# An antibody Fv against Gp12, mutant by mutant

The target was Gp12, from Pseudomonadota: MMKYRYTGPSSGVTLADGTEVLLWPDRVVELPEAHDYVKTLVALKHLHAEPEVVGVSTSRRKNTSDGKTEVSSGS

The starting Fv, numbered sequentially along each chain, was: VH: EVQLVQSGAEVKKPGSSVKVSCKASGGTFSTLTISWVRQAPGQGLEWMGAIIPILDKINYAQKFQGRVTITADESTSTAYMELSSLRSEDTAVYYCARKEFPRTYFEYWGQGTLVTVSS VL: NFMLTQPHSVSESPGKTVTISCTRSSGDIIFGGVQWYQQRPGSAPTTVIYENNKRASGVPDRFSGSIDSSSNSASLTISGLKTEDEADYYCQSIDLANRMAVFGGGTKLTVL

The two are predicted to dock like this:
């Protein structure tokens, strides 16, 4: 998982585990670097890598007390 | 100006196939998503499927899986929808609609193509 | 996957306000976004509201969209009703897991 700032139009993405992530302009989101949709958004310059935040839990389904925002995408 | 221009109306017999074209002008075809949506007389809008060139994906609604084929020709900026094994309940206006990846809404619609299936 | 449910018809007098609801059957309505389309007889649909609450170009500010997370629904509100607003209205969202567009059943608005 990597932190990105999203700068594209409002959208979303569903991750492999079924987690839905909201993609809103100027929001910071955590996304897997290897995901094909994420790579496409990076290539379109809609995602920009941000410095990592230390101590983020990897339990996506439980959401830690860190208060992540999740965004989903579609066709 | 951005436009979606569809092929003309068709009258078909049950059991046959129809292929409707949708030519997109304006914009960059590789970043467009072209969806096909039909509307039977007096009924609502029903999404059939879409082609998403930038993801190299074609998605079909479950109801149409096995009967619909969506293709595109990037050199002519044209999408196609072919519906096979036609029945009378396939009588409808067929629309193409486009959105710019990764947007969630259809910005432009084609004029519609009436397909009539009758014995 | 999920369904979007709309009332079959609504009616109201000119100058008044109407609200058309769109309820998502499963999963949170915030995911996928909500769009509203207007369709007059014999015409293709046109966008009125996109991304929950944004007006399409040329759409008067008496049209507005909103989301209510507690009822898992979206609403199209039309104030100052005019006879030209008489049309069918469809909500639409995205099933992100299946990458499919989902339309509501449509609402016929009658302006009496």
């Amino acid at each position: 998982m990597m932190k990105y700032r999203y700068t594209g139009p409002s959208s979303g993405v569903t991750l492999a585990d079924g987690t839905e992530v909201l993609l809103w302009p100027d929001r910071v989101v955590e996304l897997p670097e290897a995901h094909d949709y994420v790579k496409t958004l990076v290539a379109l310059k809609h995602l920009h890598a941000e410095p990592e935040v230390v101590g983020v839990s990897t339990s996506r389904r439980k959401n830690t007390s860190d208060g992540k925002t999740e965004v989903s995408s579609g066709s | 100006e951005v436009q979606l221009v569809q092929s003309g109306a068709e009258v078909k017999k049950p059991g046959s196939s129809v292929k409707v074209s949708c030519k997109a002008s304006g914009g960059t075809f590789s970043t467009l998503t072209i969806s096909w949506v039909r509307q039977a007389p007096g009924q609502g809008l029903e999404w059939m499927g879409a082609i998403i060139p930038i993801l190299d994906k074609i998605n079909y609604a479950q109801k149409f899986q096995g009967r619909v084929t969506i293709t595109a020709d990037e050199s002519t900026s044209t999408a196609y929808m072919e519906l096979s094994s036609l029945r009378s309940e396939d009588t409808a206006v067929y629309y193409c609609a486009r959105k710019e990846f990764p947007r969630t809404y259809f910005e432009y619609w084609g004029q519609g193509t009436l397909v009539t299936v009758s014995s | 996957n999920f369904m979007l449910t709309q009332p079959h018809s609504v009616s109201e007098s000119p100058g008044k306000t109407v609200t058309i609801s769109c309820t998502r059957s499963s999963g949170d309505i915030i995911f996928g976004g909500v769009q509203w389309y207007q369709q007059r007889p014999g015409s293709a649909p046109t966008t009125v509201i996109y991304e929950n609450n944004k007006r399409a170009s040329g759409v008067p500010d008496r049209f507005s969209g909103s989301i209510d997370s507690s009822s898992n629904s979206a609403s199209l509100t039309i104030s100052g009703l005019k006879t030209e607003d008489e049309a069918d209205y469809y909500c639409q969202s995205i099933d992100l897991a299946n990458r499919m567009a989902v339309f509501g059943g449509g609402t016929k608005l009658t302006v009496l």

All structures and binding effects described here were predicted by computation, and none was measured.

## CDR-H2 and CDR-L1

The first mutant was H:I54Y (H: and L: mark the binder's heavy and light chains, and target residues carry no prefix). Its predicted binding was far weaker than that of the parent, meaning the best design so far. The isoleucine, in CDR-H2, had rested against T40 and L44 on a helical part of the target, whereas the tyrosine mutant could not be placed reliably. A long ring with a polar tip may have been too much for a site occupied by a compact aliphatic group.

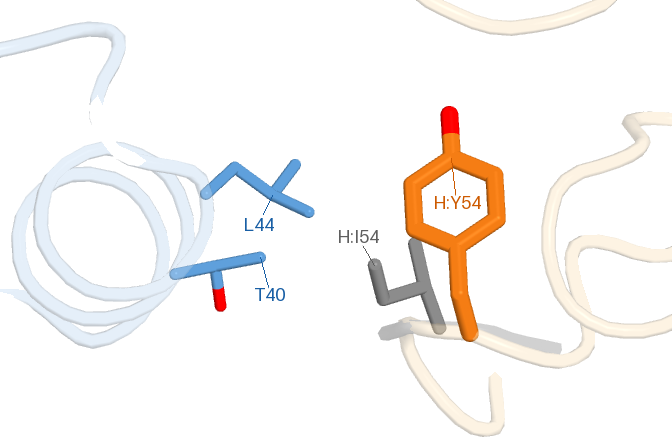
H:I54Y is laid onto the parent's pose beside target T40 and L44, with the old side chain in gray, the new one in orange and target residues in blue. Dashes in these pictures mark polar contacts in a single prediction; the text counts only contacts that most of the models share.

In CDR-L1, L:I30R was predicted to diminish binding, and the parent stayed. The isoleucine had lain against target L22 and W24, both hydrophobic. With arginine, no dependable binding mode emerged, plausibly because a charged group is a poor partner for that nonpolar surface.

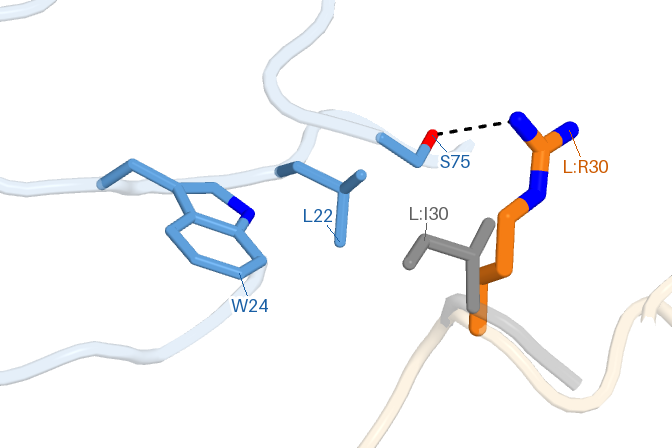
L:I30R is shown with target L22, W24 and S75.

## CDR-H3 and CDR-L3

Next came H:P102N, which ranked far worse. This CDR-H3 proline had nestled among target P9, S11, L41 and H46, with a backbone hydrogen bond to S11. Asparagine left the geometry of the complex uncertain. Proline both supplies a small nonpolar ring and restricts the backbone, so the mutation may have cost packing and loop shape together.

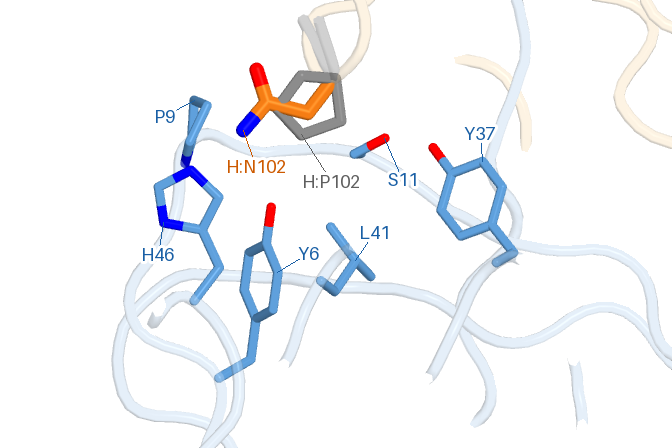
H:P102N is overlaid on the parent's pose among target Y6, P9, S11, Y37, L41 and H46.

With L:L96Q, in CDR-L3, predicted affinity fell sharply. Leucine had contacted target G12 and S72, but the glutamine mutant had no trustworthy pose. Glycine lets a neighboring side chain lie close against the backbone, and an amide there may have given up water without finding hydrogen bonds in return.

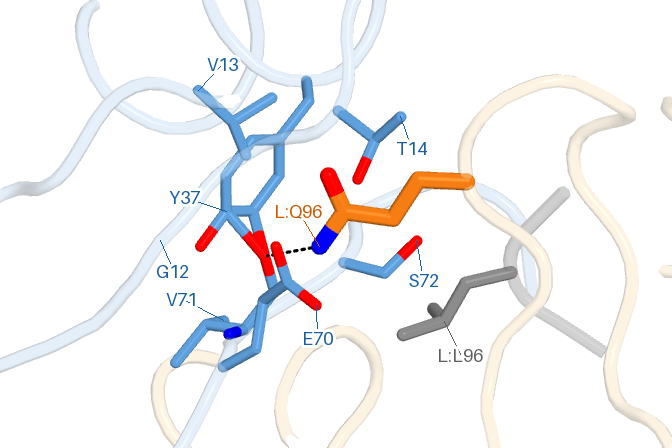
L:L96Q appears with target G12, V13, T14, Y37, E70, V71 and S72.

Further along that loop, L:R99S left predicted binding essentially unchanged. Arginine had only grazed target Y37 and S75, and serine made no lasting contact. Apparently the long, charged side chain had contributed little, and shortening it added nothing. The parent kept its arginine.

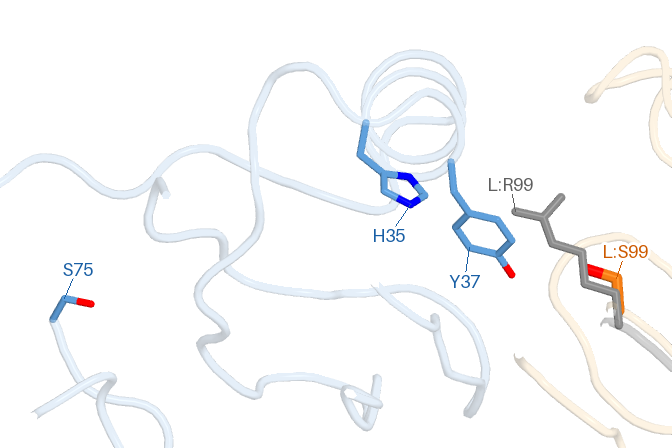
L:R99S is shown near target H35, Y37 and S75.

Back in CDR-H3, H:P102W was predicted to diminish binding greatly. Proline's fit between target P9 and S11 on one hand and L41 and H46 on the other gave way to an unresolved arrangement. Tryptophan's bulk could have hurt, but the much smaller asparagine had also fared badly, which pointed to the loss of proline itself.

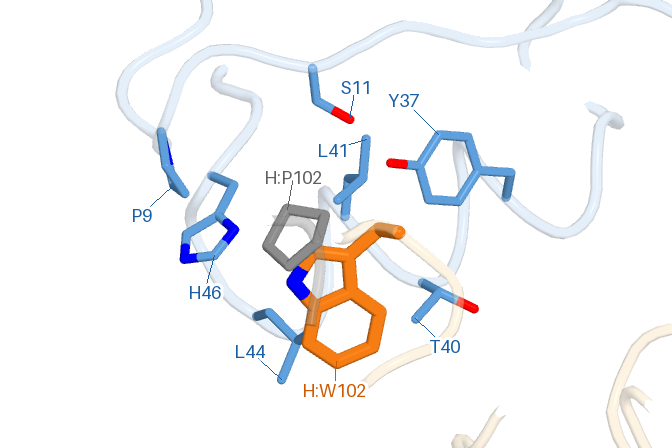
H:P102W is drawn with target P9, S11, Y37, T40, L41, L44 and H46.

## The heavy chain along the target helix

H:L55F ranked far below the parent. The CDR-H2 leucine had leaned on target Y37 and T40, and with phenylalanine the complex could not be modelled with confidence. Both side chains are hydrophobic, so the likelier problem was shape. As at neighboring H:I54, a flat ring did not stand in for a branched aliphatic group.

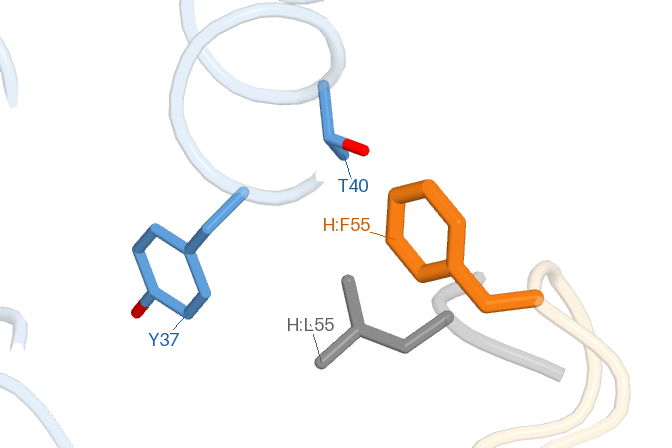
H:L55F is laid onto the parent's pose next to target Y37 and T40.

For H:P102L, predicted binding was much weaker. Leucine could in principle have kept proline's nonpolar contacts with target P9 and L41, yet no reliable pose emerged. Hydrophobicity alone seemed insufficient, and the starting design remained the parent.

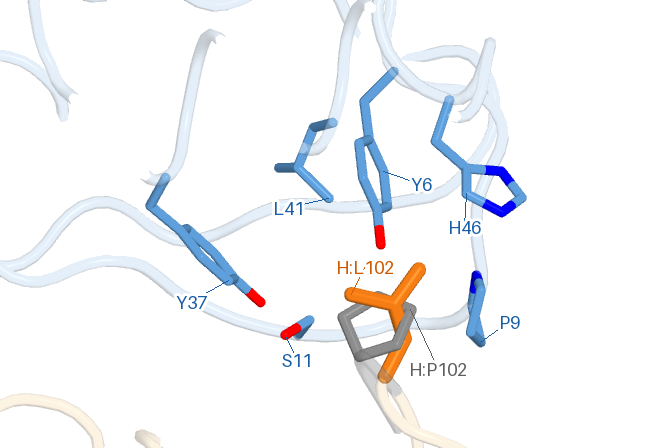
H:P102L is shown amid target Y6, P9, S11, Y37, L41 and H46.

## CDR-L2 and the CDR3 loops

L:N52F, in CDR-L2, was predicted to boost binding. Asparagine had made no consistent contact, while phenylalanine reached target V71, a reasonable nonpolar partner for its ring. The binder also shifted on the target, so the gain could not be assigned to that contact alone. This mutant became the parent.

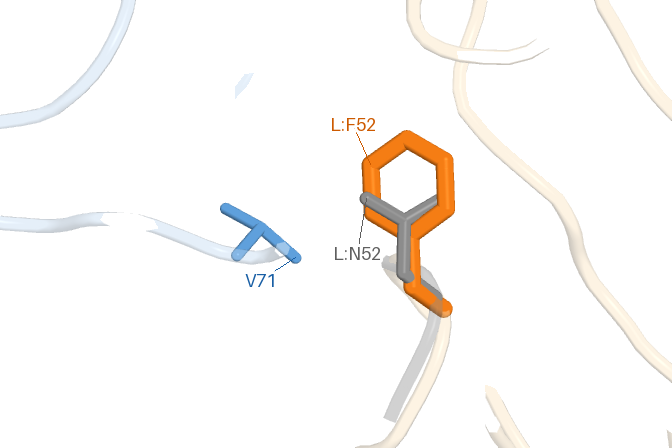
L:N52F is drawn beside target V71.

On the new parent, H:P102S made predicted affinity fall steeply. Proline had kept its packing and its hydrogen bond to target S11 through the shift, whereas the serine mutant's placement was uncertain. Serine is small, so crowding was an unlikely common explanation for the losses here. The missing ring fitted them all.

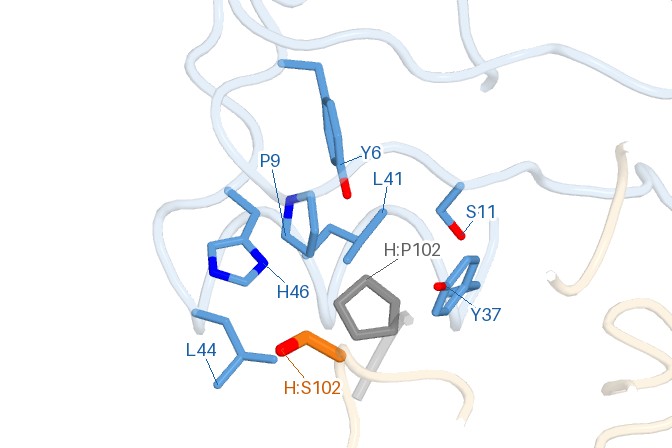
H:P102S appears among target Y6, P9, S11, Y37, L41, L44 and H46.

L:R99Y ranked better and was carried forward. In the shifted parent, this CDR-L3 arginine had already settled against target Y37, and tyrosine kept the same partner. The advantage therefore probably lay in the quality of the contact: a fairly rigid aromatic ring may have suited Y37 better than either a flexible, charged arginine or the short serine tried earlier.

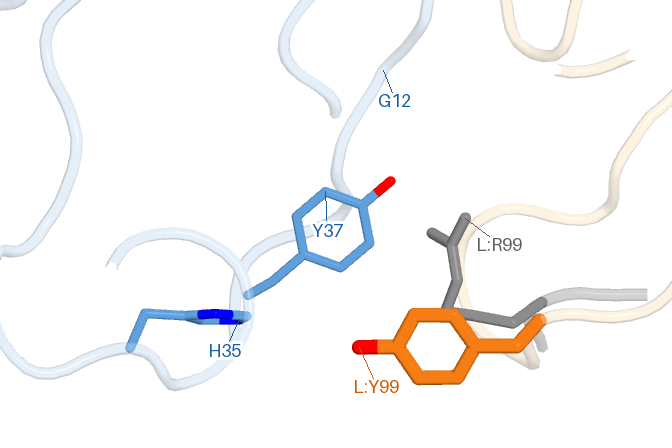
L:R99Y is shown with target G12, H35 and Y37.

With H:R103Y, in CDR-H3, predicted binding was far weaker. Arginine and tyrosine both lay against target P9, so the differences appeared elsewhere. H:P102 lost its packing against target S11 and L:E51 lost its contact with target S10, while L:F52 gained one with target W24. The ring may have disturbed how the binder sat on that target loop, at a cost the new contact did not repay. Arginine stayed.

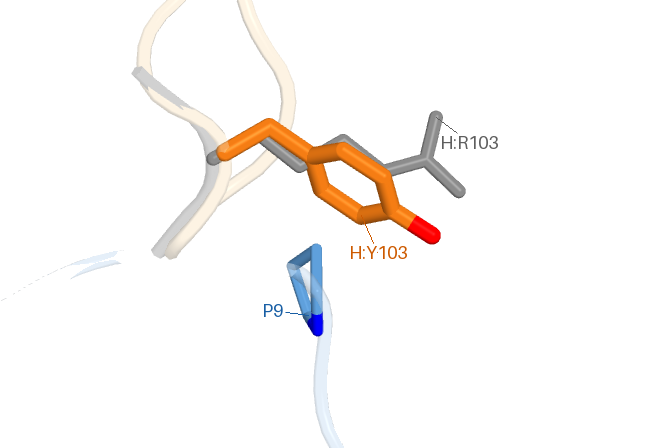
H:R103Y is shown at target P9, with the parent laid onto the mutant's pose.

L:N53S ranked about level with the parent and was not kept. Neither asparagine nor serine engaged the target steadily from this CDR-L2 position, so exchanging one small polar group for another presumably had little to act on.

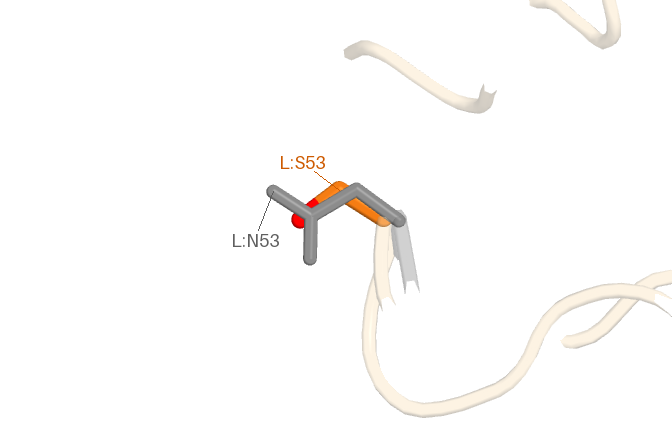
L:N53S is shown alone, with no target residue close enough to be drawn.

## In and around CDR-H3

Predicted affinity fell a long way with H:P102F. Where proline had sat against target P9, S11, L41 and H46, phenylalanine gave no well-defined complex. Any residue could have offered a backbone carbonyl to S11, so proline's particular contribution was probably to hold that backbone in position while fitting the surface around it.

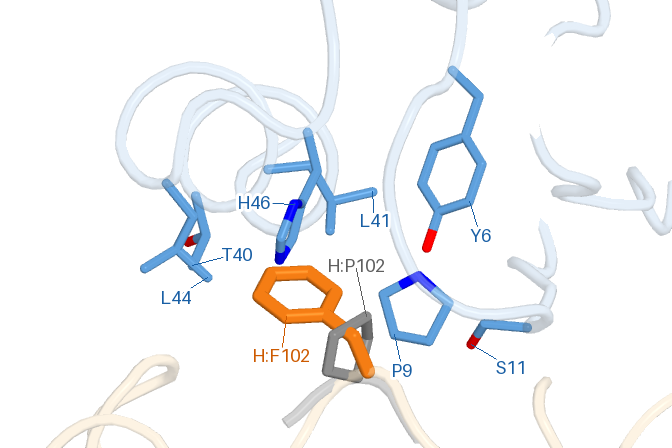
H:P102F is overlaid on the parent's pose with target Y6, P9, S11, T40, L41, L44 and H46.

Two residues along, H:T104L gave stronger predicted binding. Threonine had merely brushed target S10 and S11, whereas leucine packed against S11. Although serine is polar, its carbon atoms and backbone offer a surface to lean on, and the longer leucine may have closed a gap there. The mutation joined L:N52F and L:R99Y in the parent.

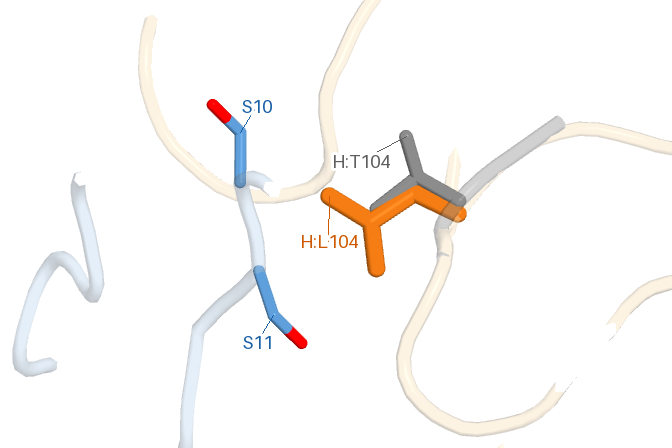
H:T104L is drawn beside target S10 and S11.

## CDR-L2 and CDR-H3

L:N53S was tried again on this parent, and predicted affinity hardly moved. As before, neither side chain held a contact with the target, consistent with a position outside the working interface. Asparagine was retained.

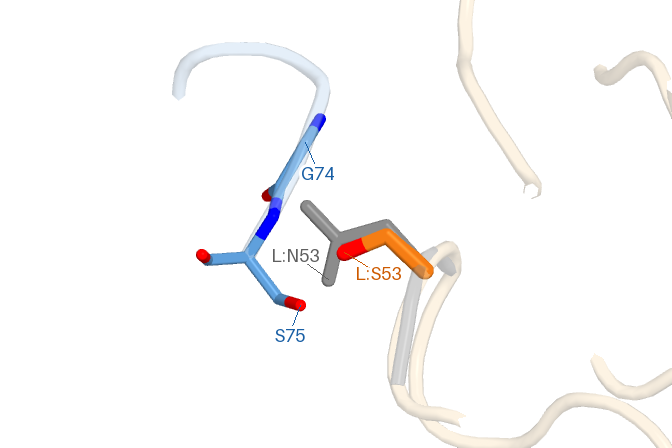
L:N53S is shown near target G74 and S75, with the parent laid onto the mutant's pose.

H:F101L was predicted to diminish binding severely and was discarded. The CDR-H3 phenylalanine had spread across target Y37, T40, L41 and L44, while leucine made only glancing contact with Y37. Those residues line one face of a helix, and leucine, though hydrophobic, seemed to lack the reach and breadth to cover it.

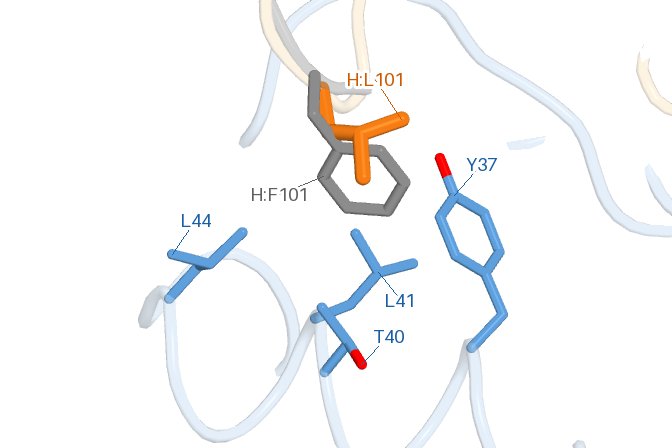
H:F101L is shown against target Y37, T40, L41 and L44.

## The whole interface

The best design carried L:N52F, L:R99Y and H:T104L. It ranked far better than the start, and its interface was predicted with moderate confidence.

Its sequence was: VH: EVQLVQSGAEVKKPGSSVKVSCKASGGTFSTLTISWVRQAPGQGLEWMGAIIPILDKINYAQKFQGRVTITADESTSTAYMELSSLRSEDTAVYYCARKEFPRLYFEYWGQGTLVTVSS VL: NFMLTQPHSVSESPGKTVTISCTRSSGDIIFGGVQWYQQRPGSAPTTVIYEFNKRASGVPDRFSGSIDSSSNSASLTISGLKTEDEADYYCQSIDLANYMAVFGGGTKLTVL

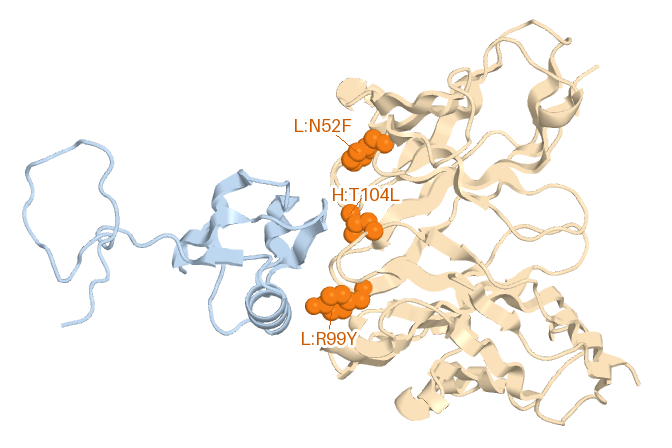
The final complex is shown with the target in pale blue, the binder in pale orange and the side chains changed by L:N52F, L:R99Y and H:T104L as orange spheres.

So what did Gp12 want from a binder? On its helical face, from Y37 to L44, the predictions favored hydrophobic side chains of particular shapes: a broad ring at H:F101, branched aliphatic groups at H:I54 and H:L55, and an aromatic partner for target Y37 at L:Y99. Between that helix and the target loop around P9 and S11, they consistently favored H:P102, followed by arginine at H:R103 and the longer, nonpolar H:L104.

Along the target's strands, the favored design placed nonpolar L:I30 on L22 and L:L96 on G12 and V13. L:F31 covered target E20, V21 and L22, and L:A97 made a backbone hydrogen bond to target T14, although neither position was varied. L:F52 was also preferred, but its contact with target V71 was not among those of the final interface, so its role remained unclear.

The predictions argued against replacing H:P102, shrinking H:F101, putting aromatic rings at H:I54, H:L55 or H:R103, and bringing charged or polar groups to L:I30 or L:L96. They favored keeping those established contacts intact while adding aromatic or aliphatic surface at positions that had started with little or no hold on the target.